# Nanobody mutations against a four-helix bundle protein

A binder at this site had to cover exposed hydrophobic side chains on the target's helices while accommodating the arginines, lysines and acidic residues around them. Such a surface offers nonpolar packing, but covering its charges without suitable partners is costly. The target was a four-helix bundle protein from a Bacteroidota bacterium, possibly one domain of a larger chain.

Target sequence: MAKIENEFVKVFKKRTKKFAIETLKLCDELPYNQNSTRIISNQLGRSASSVAANYRAACVSRSDREFVSKVSISIEEGDESCFWLEVLDEGDFYADKGKIKSLLDEADQITRVISRSRQTMWKKLNLKP

Starting nanobody: EVQLVESGGGLVQAGGSLRLSCVASGITVSDSFLAWYRQPPGNERDWVATIFDKTIFYADSVKGRFTVSRDNAKNTLYLQMNSLEPEDTATYYCWDLDNDIWGQGTLVTVSS

A model of the two together, with the target as the first chain:
Amino acid sequence: MAKIENEFVKVFKKRTKKFAIETLKLCDELPYNQNSTRIISNQLGRSASSVAANYRAACVSRSDREFVSKVSISIEEGDESCFWLEVLDEGDFYADKGKIKSLLDEADQITRVISRSRQTMWKKLNLKP
Amino acid sequence: EVQLVESGGGLVQAGGSLRLSCVASGITVSDSFLAWYRQPPGNERDWVATIFDKTIFYADSVKGRFTVSRDNAKNTLYLQMNSLEPEDTATYYCWDLDNDIWGQGTLVTVSS
């Protein structure tokens, strides 16, 4: 099963990395001389990068339980990325609303895929006390 | 009980097209994490494509030639295969990742 999914995992890892890069580029456009945007830039940059990094770590995990642990972090960071993107949008801290909405949709899609993958593995582990 | 039934395989000449169907029961294809895999003769199963929600992923070897779609009214997943090559010869399976259920497969033979 893990071997059969190797190419999908490769494609999905690339997509999470692209999300991190595009989000970091948005973060670089935020003014750091304002407390609000400095906070958002730091937190969103960290959380978006963490999604990609933890998913990558999950892919080299040595057990199904380690996989679940790593993707759980990725899911939490994905949800946090959604939160900070919503803050940018609703607080009017960034002019390009289309870019925010695009990244928010991407964060949601990535998080949903990772969440479903964890659910599947969780069911597998519940059959092995 | 989840069941997946593939159909539409057959013999086709190189450069031709074929559409495979995967009829599902026990799940709703629009809400499911589904994939197409293929097993070339004497080889392991290879990933072809995955669909979940609005997102579709393709293996590099089929990108631009193969298209995944759904018909929610018929609860059916499709694989449209264009520009077929002899290397596409395989038994094609649909897979429900959530329940770890495979169909029985449908054979595609691409002749040169």

All structures and effects on binding were computed, and none was measured. Nanobody residues are numbered sequentially along the chain. Every mutation was in the nanobody, and each variant was built on and compared with the template, the best design up to that point.

In the starting model, CDR2 lay across target Phe8, Phe12, Arg15, Gln109, Arg112 and Val113. All three CDRs touched target Arg116, while framework residues covered the target's N-terminal segment.

## CDR3 and the neighbouring loops

Asp98Leu reduced predicted binding. In CDR3, Asp98 had formed a salt bridge with target Arg116 and a hydrogen bond with Thr120. Leucine can make neither, which may explain the decline, although the variant could not be placed reliably on the target.

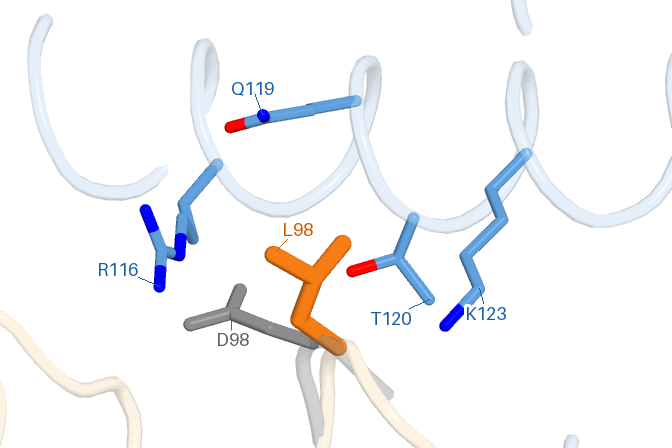
Asp98Leu near target Arg116, Thr120 and Lys123, with the old side chain gray, the new one orange and target residues blue. Dashes in these pictures mark polar contacts in a single prediction; the text goes by what most predictions agree on, which may be fewer bonds.

Thr55His sharply lowered predicted affinity. The small CDR2 threonine had hydrogen-bonded to target Gln109. A bulkier imidazole might not fit the same space, but the modelled complex was too uncertain to confirm this.

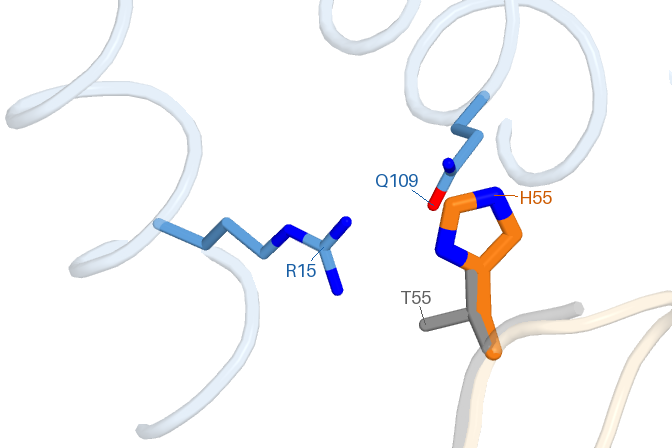
Thr55His, overlaid on the template's pose, near target Arg15 and Gln109.

Ser32Thr + Phe57His + Asp98Ser underperformed by a wide margin in silico. Ser32 in CDR1 had only grazed target Arg116, whereas Phe57 in CDR2 had rested against Phe8, Phe12 and Arg15. The variant made that ring more polar and also removed the charge at position 98. No dependable binding mode emerged, and the mutations' effects could not be separated.

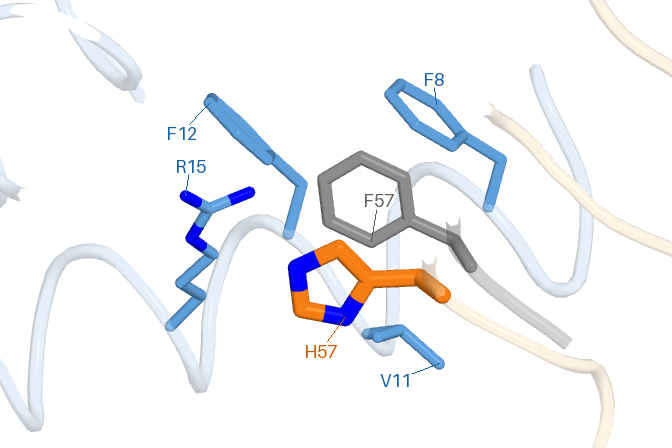
Phe57His near target Phe8, Val11, Phe12 and Arg15.

## Around target Arg112 and Arg116

Asp53Glu improved predicted binding. The CDR2 aspartate had scarcely reached target Arg112, while glutamate formed a salt bridge with it. One extra methylene apparently brought the same charge into range. This variant became the template.

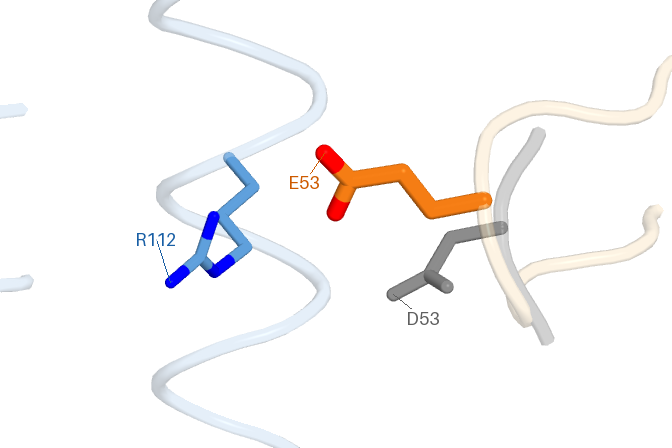
Asp53Glu beside target Arg112.

Asp98Leu, tested again on the new template, caused a large fall in predicted affinity. This time leucine was modelled against target Thr120 and Lys123. That packing apparently could not replace the salt bridge to Arg116 and the hydrogen bond to Thr120.

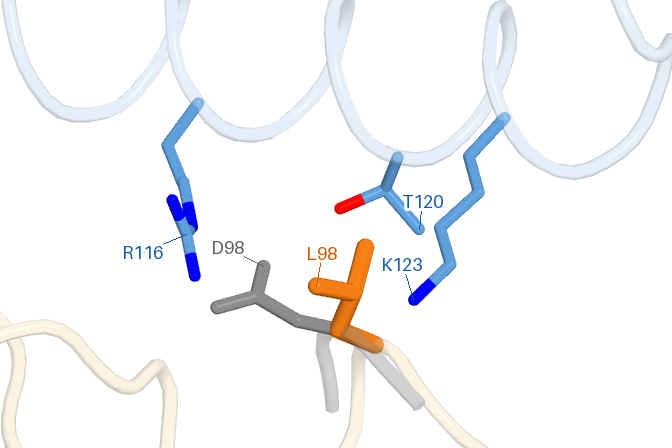
Asp98Leu near target Arg116, Thr120 and Lys123.

With Asp31Thr + Ser32Lys + Asp98Ser, predicted binding was greatly reduced. The backbone of Asp31 in CDR1 had hydrogen-bonded to target Arg116. Removing two acids and adding a lysine near this arginine plausibly made the electrostatics less favorable. The pose was unreliable, however, and no single mutation could be held responsible.

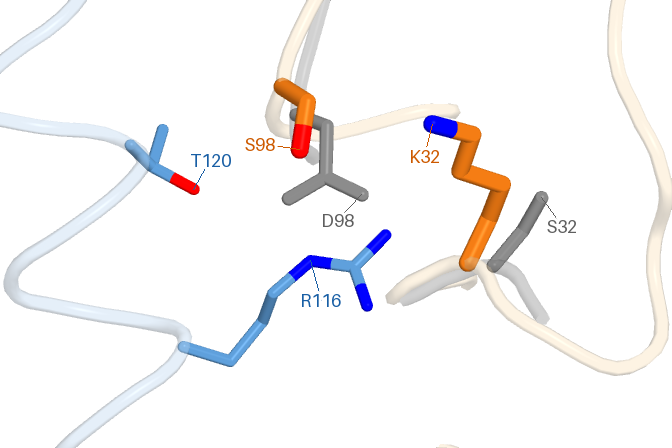
Asp98Ser and Ser32Lys, overlaid on the template's pose, near target Arg116 and Thr120.

Phe33Met raised predicted affinity. In CDR1, phenylalanine had leaned on target Arg116, and methionine kept that contact while also reaching Phe8. Its flexible chain probably suited the space between the two better than a rigid ring. Met33 joined Glu53 in the template.

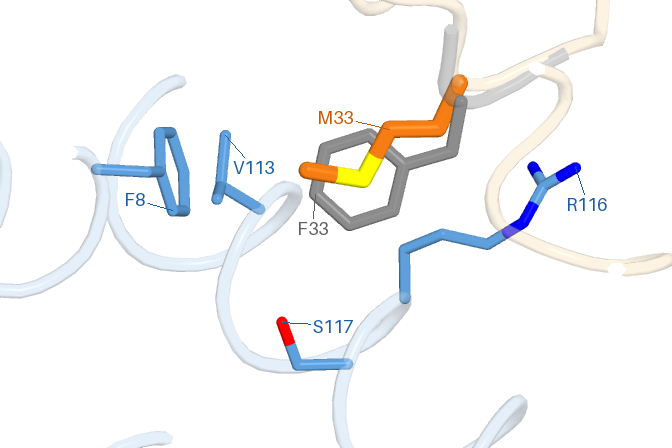
Phe33Met among target Phe8, Val113, Arg116 and Ser117.

## The hydrophobic patch and its margins

Tyr58Thr left predicted binding essentially unchanged. Both side chains at this CDR2 position made only marginal contact with target Val11, consistent with a peripheral role. Nanobody Asp60 gained a salt bridge with target Lys14, but without a clear net benefit, and the template kept Tyr58.

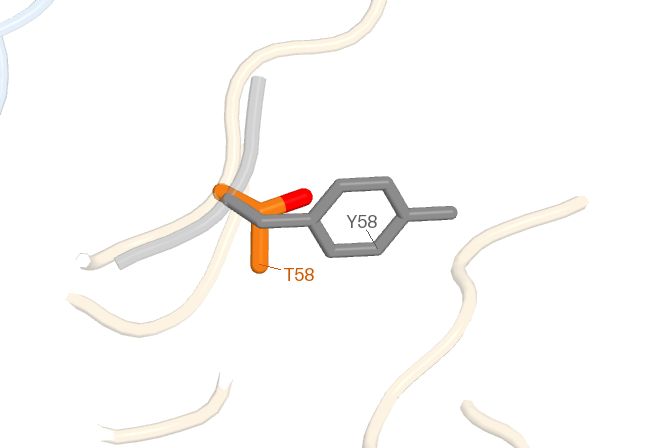
Tyr58Thr, with no target residue close enough to be drawn.

Glu53Ser + Lys54Ser + Phe57Gln performed far below the template in silico. These CDR2 mutations removed the charges that had paired Glu53 with target Arg112 and Lys54 with Asp105. They also replaced the ring that by then contacted target Phe8, Val11, Phe12, Arg15 and Val113. Any of these losses could have contributed, and the model settled on no trustworthy arrangement.

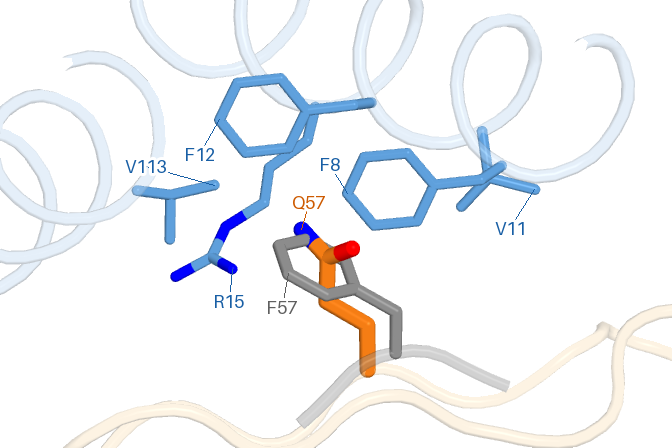
Phe57Gln near target Phe8, Val11, Phe12, Arg15 and Val113.

Predicted affinity fell steeply with Phe57Tyr. Tyrosine kept most of the ring's contacts and hydrogen-bonded to target Arg15, but lost Val113, while nanobody Met33 lost its packing on Arg116. New framework contacts from Tyr37 and Trp102 to target Ile4 did not compensate. The added hydroxyl may have shifted the fit in a largely nonpolar pocket.

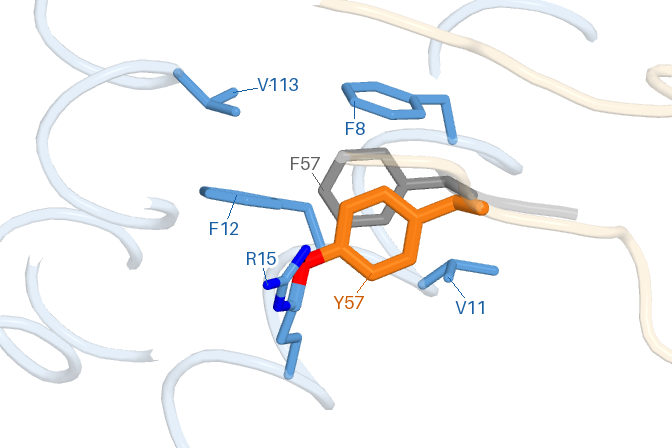
Phe57Tyr among target Phe8, Val11, Phe12, Arg15 and Val113.

## The helix from target Asp105 to Lys123

Asp98Ala greatly reduced predicted binding. Alanine lost both polar interactions and only brushed target Arg116 and Thr120. Because a small nonpolar residue was disfavored just as leucine had been, the missing carboxylate was a likelier cause than crowding.

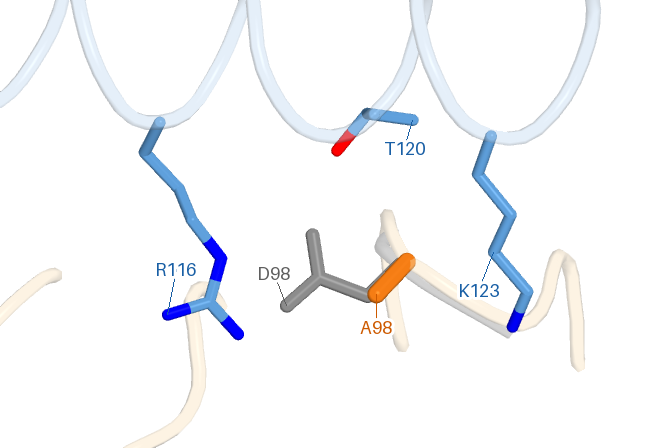
Asp98Ala near target Arg116, Thr120 and Lys123.

Phe52Leu underperformed the template in silico. Leucine at this CDR2 position touched the same target residues, Arg112, Val113 and Arg116, although nanobody Asp98 lost its hydrogen bond to Thr120. The broad aromatic face probably covered the valine and the flanking arginines more effectively.

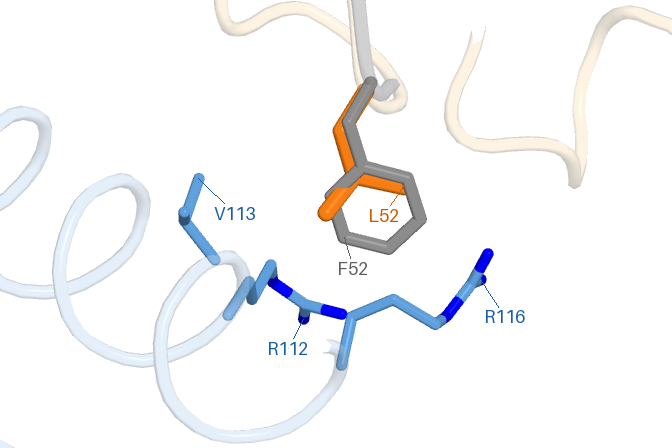
Phe52Leu against target Arg112, Val113 and Arg116.

For Glu53Pro + Thr55Ser + Asp98Glu, predicted affinity dropped markedly. Proline removed the charge paired with target Arg112 and may have distorted CDR2. Serine trimmed a side chain that had contacted Gln109 and Val113, and glutamate lengthened the acid facing Arg116. With three changes and an uncertain pose, the variant did not establish whether glutamate alone would be tolerated at position 98.

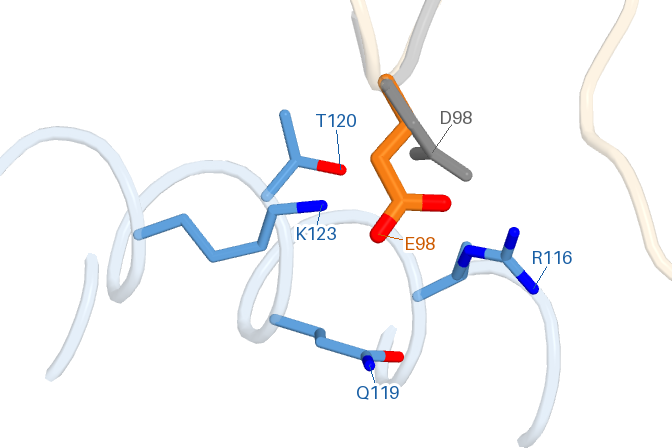
Asp98Glu, overlaid on the template's pose, near target Arg116, Thr120 and Lys123.

Predicted binding improved with Lys54Arg. Lysine had formed a salt bridge with target Asp105 and lain against Gln109. Arginine retained both interactions, added a salt bridge with Asp108 and hydrogen-bonded to the Asp105 backbone. Its guanidinium group can engage several acceptors at once, which seemingly outweighed the nearby positive charge of target Arg112. Arg54 was carried into the template.

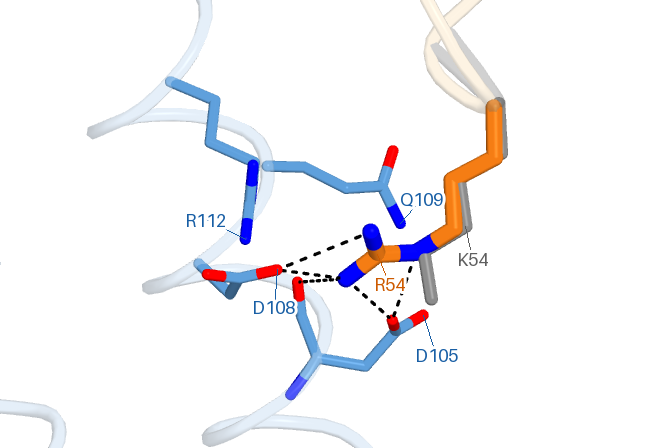
Lys54Arg near target Asp105, Asp108, Gln109 and Arg112.

Thr55Ser + Ile56Leu + Leu97Asp outperformed the template in silico and replaced it. Ser55 kept the hydrogen bond to target Gln109 but gave up threonine's packing on Gln109 and Val113. Leu56 preserved a backbone hydrogen bond to Arg15, and position 97 in CDR3 remained at the fringe of Thr120. Elsewhere, nanobody Phe57 lost contact with target Val11, and Asp98 lost its hydrogen bond to Thr120. These contacts did not explain the gain, and no mutation could be credited individually.

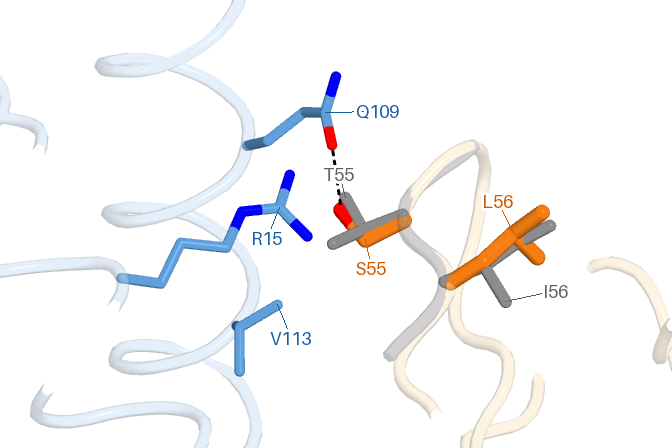
Thr55Ser and Ile56Leu near target Arg15, Gln109 and Val113.

## The resulting interface

The best design overall carried Phe33Met + Asp53Glu + Lys54Arg + Thr55Ser + Ile56Leu + Leu97Asp. It far outperformed the starting nanobody in silico, and its interface was modelled with confidence.

Final nanobody: EVQLVESGGGLVQAGGSLRLSCVASGITVSDSMLAWYRQPPGNERDWVATIFERSLFYADSVKGRFTVSRDNAKNTLYLQMNSLEPEDTATYYCWDDDNDIWGQGTLVTVSS

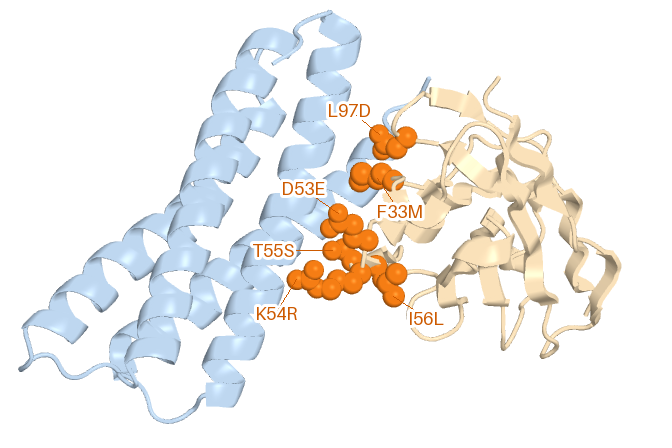
The final complex, with the target pale blue, the nanobody pale orange and side chains that differ from the start shown as orange spheres.

The predictions favored a nonpolar centre bordered by matched charges. The hydrophobic patch around target Phe8 was covered by nanobody Phe57, flexible Met33, Trp47 and Thr50, while aromatic Phe52 lay across target Arg112, Val113 and Arg116. Around this centre, the preferred residues were aspartate at 98 for target Arg116, glutamate at 53 to reach Arg112, and arginine at 54 to span Asp105 and Asp108. A small hydroxyl side chain at 55 suited target Gln109. The backbones of nanobody residues 31 and 56 and the side chain of Asn99 added hydrogen bonds to target Arg116, Arg15 and Lys123, respectively.

The predictions argued against removing the acid at 98, introducing histidine at 55, adding a hydroxyl to Phe57 or replacing the Phe52 ring with leucine. They favored extending an existing interaction while preserving the neighbouring packing and the salt bridge to target Arg116.